A glutamate on one helix of the target sits where the two chains of an antibody Fv meet, taking hydrogen bonds from one and lying against a tyrosine ring from the other. The target is the delta subunit of a putative methyl-viologen-reducing hydrogenase from Carboxydothermus.

Target sequence: MTAKILIYQCSYCSYLTFDLLSQYKISLPDNIVLTDLPCTGTISVNMLLEAVENGFEKVFVLGGTGNDCRFLKGSQRAQKRVEEAVKILKEIGYDRATIAFYGLKPGDVDSLKNILSTI

Starting Fv: VH: QVQLVQSGAEVKKPGSSVKVSCKASGGFSNIRSINWVRQAPGQGLEWMGGILLIYGYINYAQKFQGRVTITADKSTSTAYMELSSLRSEDTAVYYCARVPKRRRGDEPGMDVWGQGTTVTVSS VL: QSVLTQPPSASGTPGQRVTISCSGSSSNIGIDAVNWYQQLPGTAPKLLIYDNNKRASGVPDRFSGSKSGTSASLAISGLQSEDEADYYCAATSLVGTITVFGGGIKLTVL

A model of the two together, with the target as the first chain:
């Protein structure tokens, strides 16, 4: 399997933005696997580690920002779990995988395109 | 130097359970994960599952899902594998093996193995 | 059935170079580090090669490993009678909690 990127997205926070990308015929790169969640607050440290175990070199969680997310506490929880997973990878000395959180406003196609171009 | 010392041989009846221990004599500090591998007579190596010691993240081989439980006790530096609903086909030598913490960019394999625990399942 | 495929046996004469193959997929060898284990009868496996091509401590230079795509190879040059053993390839996940093995290959030194 070639290097793969896993993106967890919030159905309410970032889903509309990905749908708009599709409607404008902007395709995702073939190495990106996109997974919908009803809330990024359901992400666990185990899910993030499992993604690394399954060969994803980059695992990103796209959550909401500030007042833009119906589930603001969910995005904060997701960010904390990303931080813990990063700490675990550092502690075991593994540096071939990146786990990161990005905040994204609903409908912000330009920011999403920038994220996708830099990952 | 780390040594993995396993519990002694066991003779079990079908339908029972076995719990094998694996003590790290130098402690867990330089161990990333403990993996369990078995080998039936005349057969090859078969991975059963592994546990990440710092966090308790566990994976099981699909074949053993639902019958195997892997745990670790940091206070005694001991890992455990319990296999339930034993069958005659579970007769094997059971090994624990460590994957050490990564050093100098290398990705290590299982560099230290326990001596093996023979489990015999018979009527 | 093993997840990784190895031929069941191989043979060589002392002094020859023998190459042992291991075939996997993009979900194991393609992304994970390949390790090789030597097993003498009645003993636990011994790590021979790790991280595709690096020799474990105490392993002679006549052992070498390589990986290409979804396949891996172990080469033994200057074959000796004590090299007669079973050899297993394995792929271990990045976190280190998943390993898949080959079926093993019995090497006979004639």
């Amino acid at each position: 399997m070639t290097a793969k990127i896993l993106i967890y997205q919030c159905s309410y926070c970032s889903y509309l933005t990905f749908d708009l990308l599709s409607q404008y015929k902007i395709s995702l790169p073939d190495n990106i696997v996109l997974t919908d969640l009803p809330c990024t607050g359901t992400i666990s440290v185990n899910m993030l580690l499992e993604a690394v175990e399954n060969g994803f070199e980059k695992v990103f969680v796209l959550g909401g920002t500030g007042n833009d997310c119906r589930f603001l506490k969910g995005s904060q929880r997701a960010q904390k779990r990303v931080e813990e997973a990063v700490k675990i990878l550092k502690e075991i000395g593994y540096d071939r995988a990146t786990i990161a959180f990005y905040g994204l406003k609903p409908g912000d196609v330009d920011s999403l395109k920038n994220i996708l171009s830099t990952i | 130097q780390v040594q993995l010392v396993q519990s002694g041989a066991e003779v079990k009846k079908p339908g029972s359970s076995v719990k094998v221990s694996c003590k790290a004599s130098g402690g867990f500090s330089n161990i990333r994960s403990i993996n369990w591998v078995r080998q039936a007579p005349g057969q090859g190596l078969e991975w059963m599952g592994g546990i990440l010691l710092i966090y308790g993240y566990i994976n099981y081989a699909q074949k053993f899902q639902g019958r195997v439980t892997i745990t670790a006790d940091k206070s005694t530096s001991t890992a455990y594998m319990e296999l339930s609903s034993l069958r005659s086909e579970d007769t094997a030598v059971y090994y624990c093996a460590r994957v050490p913490k990564r050093r100098r960019g290398d990705e290590p394999g299982m560099d230290v193995w326990g001596q093996g625990t023979t489990v015999t399942v018979s009527s | 059935q093993s997840v990784l495929t190895q031929p069941p046996s191989a043979s060589g004469t002392p002094g020859q170079r023998v190459t042992i193959s291991c075939s996997g997929s993009s979900s194991n060898i393609g992304i994970d580090a390949v390790n090789w284990y030597q097993q003498l009868p009645g003993t636990a496996p011994k790590l021979l090669i790790y991280d595709n091509n690096k020799r474990a401590s105490g392993v002679p230079d006549r052992f070498s490993g390589s990986k290409s795509g979804t396949s891996a190879s172990l080469a033994i040059s200057g074959l000796q009678s004590e090299d007669e053993a079973d050899y297993y390839c394995a792929a271990t996940s990045l976190v280190g909690t998943i390993t898949v093995f080959g079926g093993g290959i019995k090497l006979t030194v004639l």

Nothing here is measured in a lab: the structures are predictions, and each effect is judged by how a model rates the interface. Numbering runs sequentially along each chain, with no antibody scheme.

That glutamate is target E53, and its hydrogen-bond partners are light-chain S93, V95 and T97 in CDR-L3. Heavy-chain CDR-H2 lies across both this helix and a second one bearing target I88, E91 and I92, while CDR-H3 reaches the loop around target Y94. Each variant is built on the best design so far and compared with it.

## Tryptophan at heavy-chain 57

What happens when a ring in CDR-H2 grows, with Y to W at heavy-chain position 57? The variant ranks worse. The tyrosine rests against target N46, L49, E50 and E53, and with tryptophan the model cannot place the binder with confidence. The larger ring may fit this helix face poorly, though there are no reliable new contacts to confirm it.

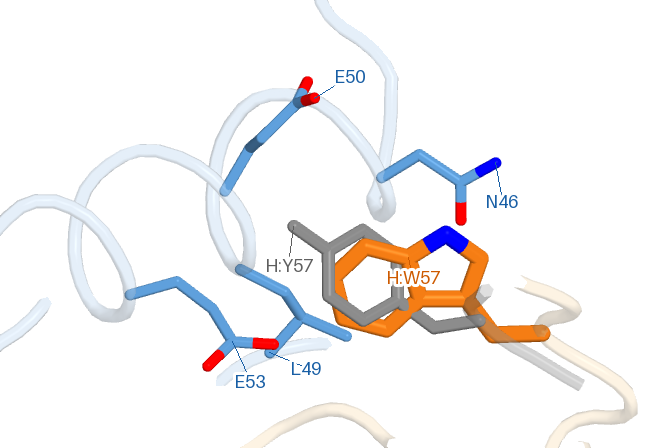
Y to W at heavy-chain position 57, with the old side chain gray, the new one orange, and target N46, L49, E50 and E53 blue. Throughout, dashed lines are the polar contacts of just the one model drawn; the text goes by what most predictions agree on, which may be fewer bonds.

## Histidine at heavy-chain 57

And a smaller ring, with Y to H at heavy-chain position 57? This is also a predicted loss, and the pose is again uncertain. Histidine is more polar and offers less surface to target L49. With a larger and a smaller ring both behind, tyrosine's particular size and chemistry seem to matter, and it stays.

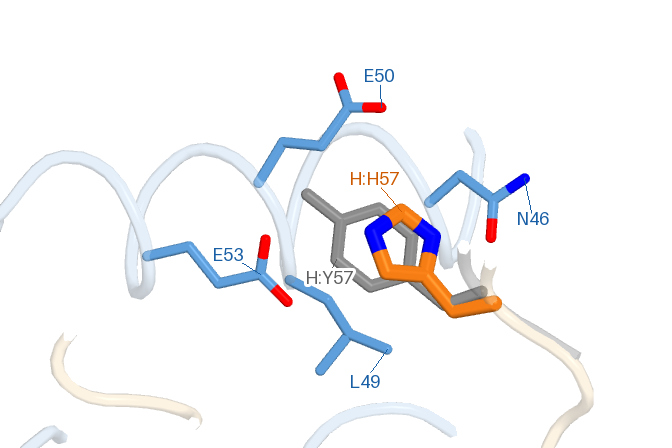
Y to H at heavy-chain position 57, beside target N46, L49, E50 and E53.

## Tyrosine at light-chain 27

How does CDR-L1 take S to Y at light-chain position 27? The calculation disfavors it. The serine has no steady contact with the target, and the tyrosine variant gives no dependable complex, so the contacts leave this loss unexplained.

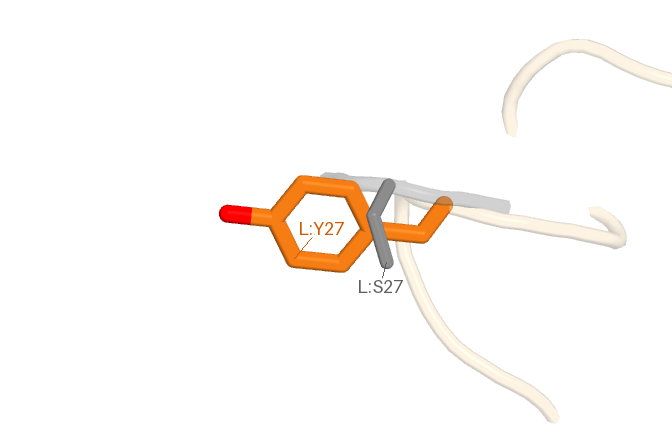
S to Y at light-chain position 27, with no target residue near enough to draw.

## Asparagine at light-chain 30

What about G to N at light-chain position 30, in the same loop? It comes out behind in the prediction. The glycine has no lasting target contact to lose, yet the binder's placement becomes uncertain. Glycine allows backbone angles that other residues find costly, so an altered loop shape is one possible cause.

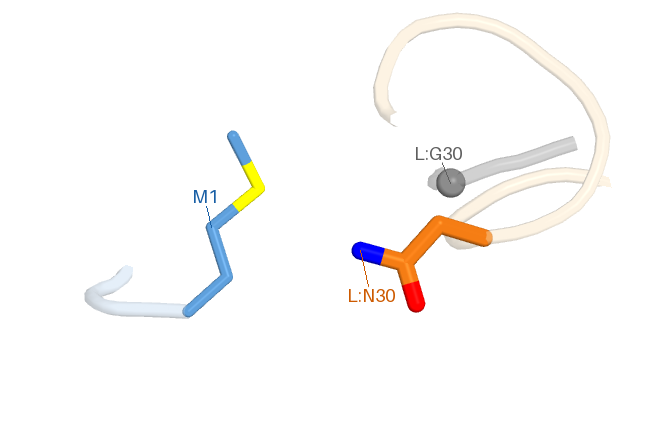
G to N at light-chain position 30, with target M1.

## Arginine at heavy-chain 55

What follows from Y to R at heavy-chain position 55, in CDR-H2? The substitution is expected to hurt. The tyrosine covers target V45, L49 and I88, a hydrophobic patch spanning both helices. No trustworthy pose emerges for arginine, which plausibly suffers from bringing a charge onto nonpolar surface.

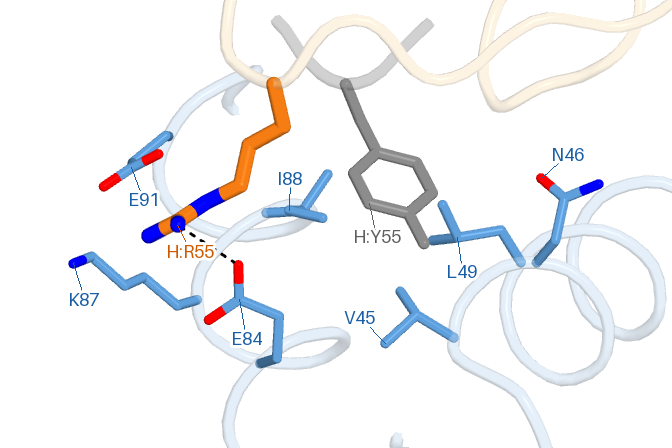
Y to R at heavy-chain position 55, among target residues including V45, L49, E84, I88 and E91.

## Alanine at light-chain 96

Does one methyl group register, as in G to A at light-chain position 96? It does, as a predicted loss. This CDR-L3 glycine only grazes target E53, but the residues on either side hydrogen-bond to that glutamate through their backbones. The alanine variant cannot be placed reliably, and the loop may need glycine to turn here.

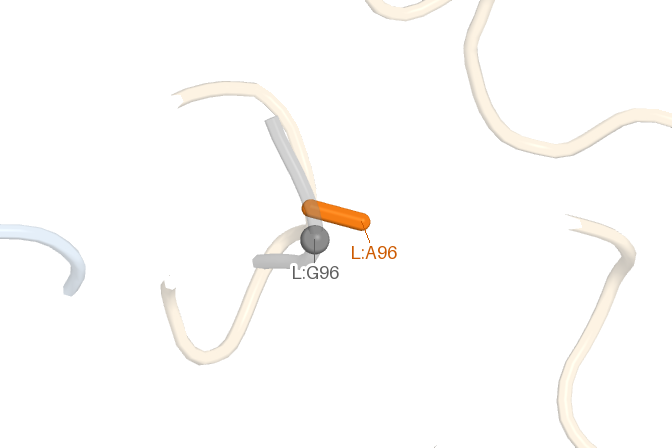
G to A at light-chain position 96, with no target residue in drawing range.

## Histidine at light-chain 31

Where does I to H at light-chain position 31 land? It ranks about the same. The CDR-L1 isoleucine brushes target N54 and G55, whereas histidine settles against G55. Elsewhere, heavy-chain E107 loses its packing with target Y94. The two changes may offset each other, and the starting Fv remains the best design so far.

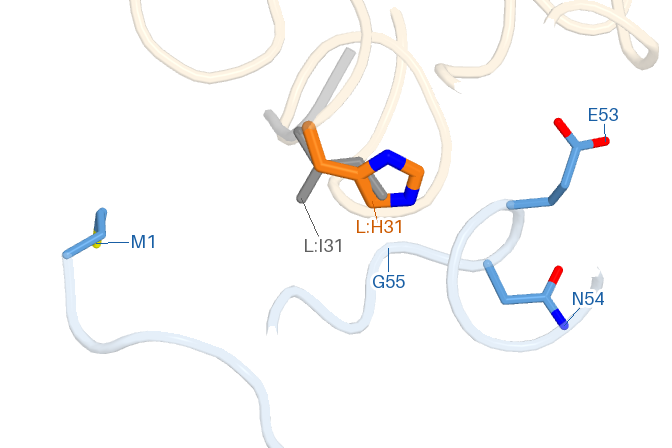
I to H at light-chain position 31, near target M1, E53, N54 and G55.

## Lysine at light-chain 95

How does a positive charge fare beside the glutamate, with V to K at light-chain position 95? It is disfavored by the calculation. Valine lies against target V52 and E53 and bonds to E53 through its backbone, while lysine leaves the complex poorly defined. Despite the nearby acid, this side chain probably faces surroundings too hydrophobic for a charge.

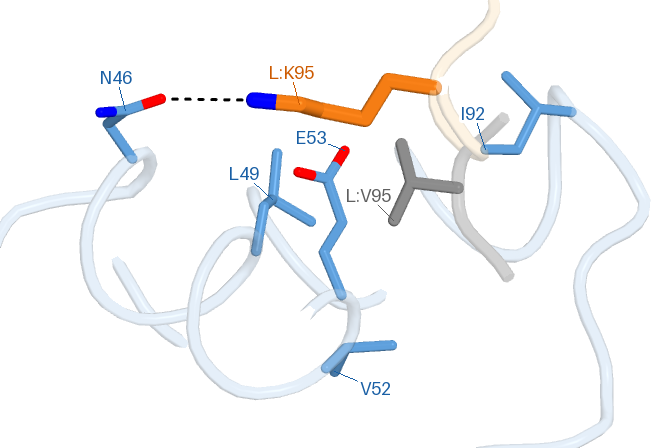
V to K at light-chain position 95, with target N46, L49, V52, E53 and I92.

## Proline at light-chain 94

What does L to P at light-chain position 94 do in CDR-L3? It brings a predicted gain. Leucine contacts only target Y94, and proline keeps that contact while also meeting target V52 and E53. Its ring restricts the backbone, which may hold the loop in a shape that fits the helix. The best design so far now carries light-chain P94.

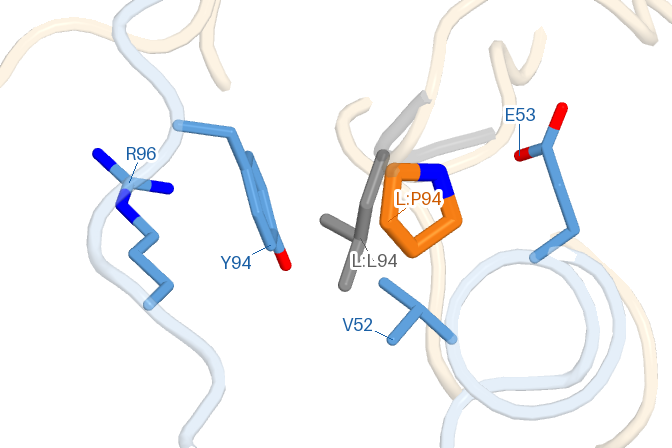
L to P at light-chain position 94, beside target V52, E53, Y94 and R96.

## Lysine at heavy-chain 54

Over in CDR-H2, what is the effect of I to K at heavy-chain position 54? The variant ranks far worse. Isoleucine leans on target E91, so a salt bridge might seem within reach, but the lysine variant has no convincing pose. Heavy-chain K101 already pairs with E91, and another lysine may crowd that charge while giving up compact nonpolar packing.

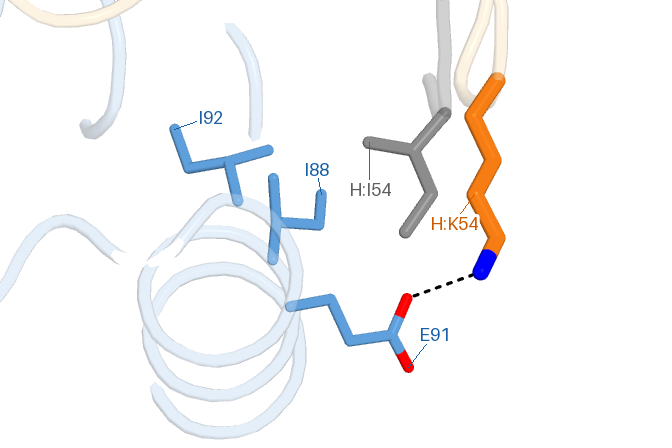
I to K at heavy-chain position 54, with target I88, E91 and I92.

## Leucine at heavy-chain 32

What if CDR-H1 sheds a charge, through R to L at heavy-chain position 32? The prediction is essentially level. Both side chains rest on target I92, but the neighbors rearrange. Heavy-chain I54 gains packing with I92 and heavy-chain R102 gains a hydrogen bond to its backbone, while heavy-chain L52 and K101 lose touch with it and K101 gives up its salt bridge to target E91. The trade appears even, and arginine is kept.

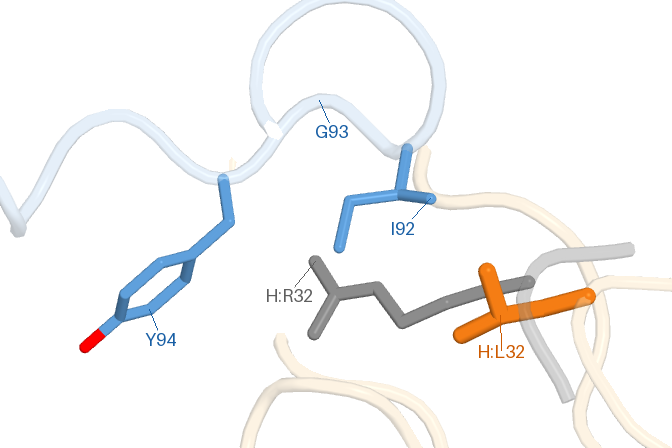
R to L at heavy-chain position 32, near target I92, G93 and Y94.

## Leucine at light-chain 95

How much difference does one carbon make, with V to L at light-chain position 95? This variant comes out far ahead in the prediction. Leucine retains valine's contacts with target V52 and E53, including the backbone hydrogen bond, and extends to target L49. A close approach of like charges, between heavy-chain R102 and target R96, also disappears. Fuller hydrophobic packing is a likely reason, consistent with lysine's loss here. Light-chain L95 joins P94 in the best design so far.

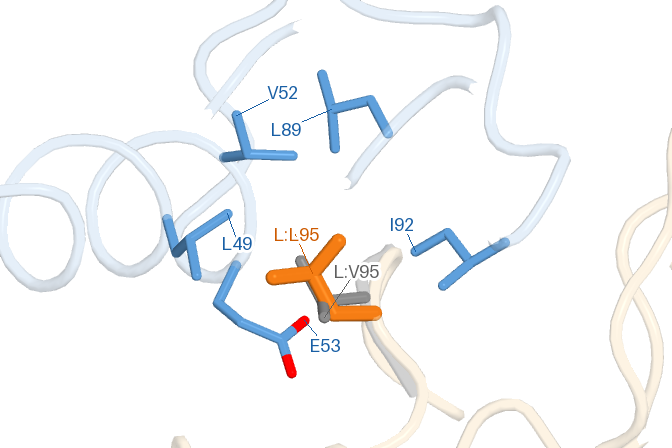
V to L at light-chain position 95, among target L49, V52, E53, L89 and I92.

## Tyrosine at light-chain 32

Which way does D to Y at light-chain position 32 move the design? It is expected to help. The CDR-L1 aspartate makes no consistent target contact, whereas tyrosine hydrogen-bonds to the backbone of target E53. Light-chain I31 now rests on target G55, although light-chain L95 slips off target V52. The longer reach probably contributes, as may removing a negative charge near the glutamate. Light-chain Y32 is carried forward.

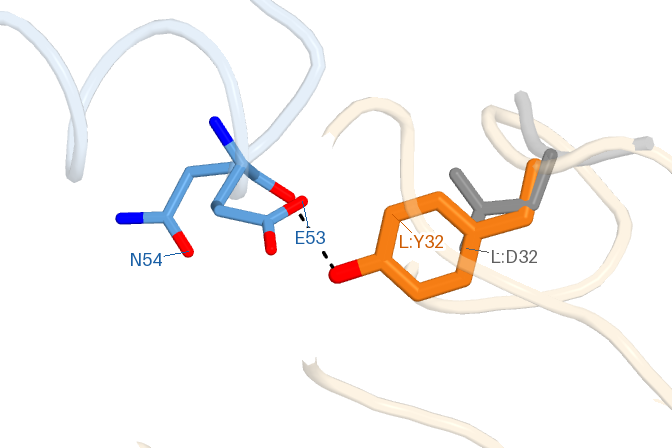
D to Y at light-chain position 32, with target E53 and N54.

## Leucine at light-chain 96

With its neighbors changed, how does CDR-L3 respond to G to L at light-chain position 96? The result is a large predicted loss. Leucine, like glycine, hardly meets target E53. The damage shows on the other chain, where heavy-chain K101 loses its packing with target I92 and heavy-chain R102 loses its backbone-to-backbone hydrogen bond to that residue. Together with the alanine result, this suggests that a side chain here disturbs how the Fv sits.

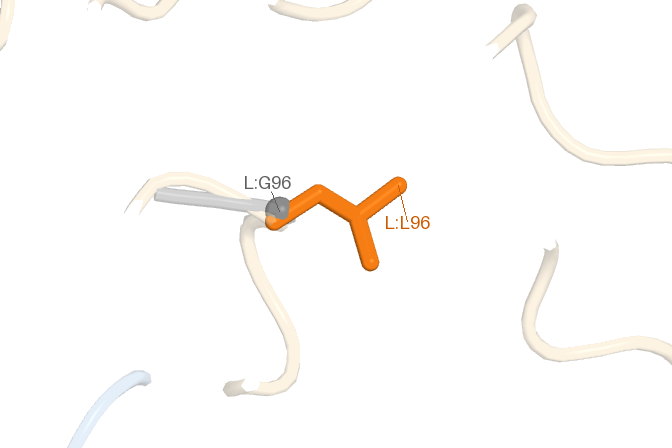
G to L at light-chain position 96, with no target residue close enough to show.

## Lysine at heavy-chain 104

Does it matter which base CDR-H3 carries, given R to K at heavy-chain position 104? The calculation shows no real preference. Neither side chain engages the target steadily and the charge is preserved, which fits a neutral result. The arginine stays.

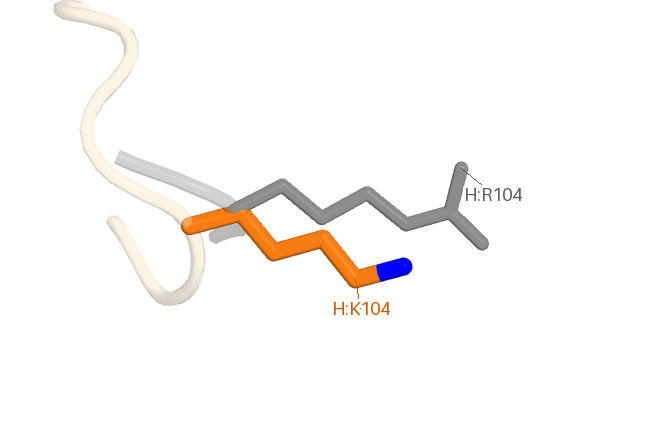
R to K at heavy-chain position 104, with no target residue near enough to appear.

## Tyrosine at light-chain 95

What does an aromatic ring bring, with L to Y at light-chain position 95? It ranks worse, and leucine is retained. Tyrosine keeps leucine's contacts with target L49 and E53, adds V52, L89 and I92, and hydrogen-bonds to the backbone of L49. Light-chain I98 also gains packing against target E53. These contacts do not explain the loss. The ring may be too bulky or its hydroxyl costly to bury, so touching more of the target need not mean fitting it better.

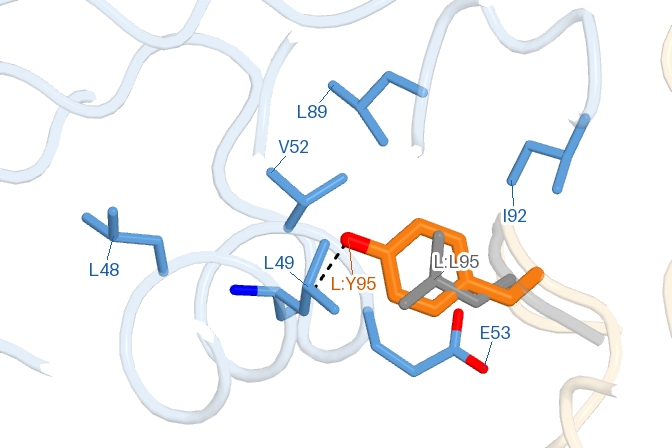
L to Y at light-chain position 95, among target L48, L49, V52, E53, L89 and I92.

## The resulting design

The best design overall ranks far better than the start in the prediction. It carries three light-chain substitutions: D to Y at position 32, L to P at position 94 and V to L at position 95.

Its sequence: VH: QVQLVQSGAEVKKPGSSVKVSCKASGGFSNIRSINWVRQAPGQGLEWMGGILLIYGYINYAQKFQGRVTITADKSTSTAYMELSSLRSEDTAVYYCARVPKRRRGDEPGMDVWGQGTTVTVSS VL: QSVLTQPPSASGTPGQRVTISCSGSSSNIGIYAVNWYQQLPGTAPKLLIYDNNKRASGVPDRFSGSKSGTSASLAISGLQSEDEADYYCAATSPLGTITVFGGGIKLTVL

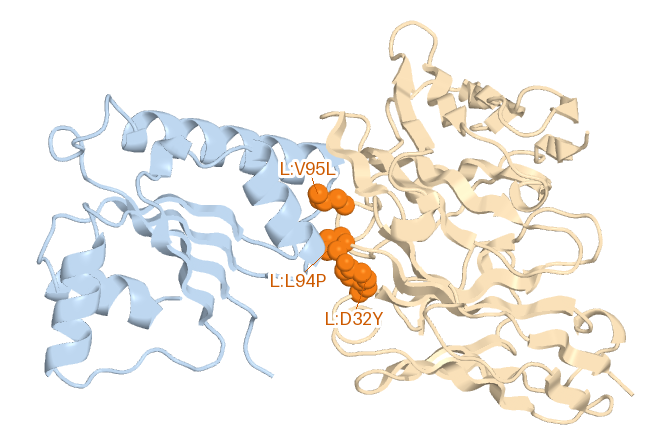
The whole final complex, with the target pale blue, the binder pale orange, and the side chains that differ from the start as orange spheres.

What, then, does this target want? The predictions favor a binder that surrounds target E53. In the confidently modelled final complex, light-chain S93, L95 and T97 hydrogen-bond to it, light-chain Y32 reaches its backbone, and light-chain P94 lies against it. Light-chain position 95 gives the largest predicted gain and does best with a medium-sized aliphatic side chain that reaches target L49.

On the heavy chain, the predictions favor tyrosines at 55 and 57 over the helical surface around target L49, and isoleucine at 54 against target E91. Heavy-chain K101 pairs with E91 and heavy-chain R102 bonds to the backbone of target I92, though neither is varied directly. Heavy-chain positions 32 and 104 and light-chain position 31 each tolerate the one alternative tried.

The calculations argue against replacing interface packing residues with positive charges merely because a glutamate is near, against replacing the glycines at light-chain 30 and 96, and against larger rings at heavy-chain 57 or tyrosine at light-chain 27 and 95.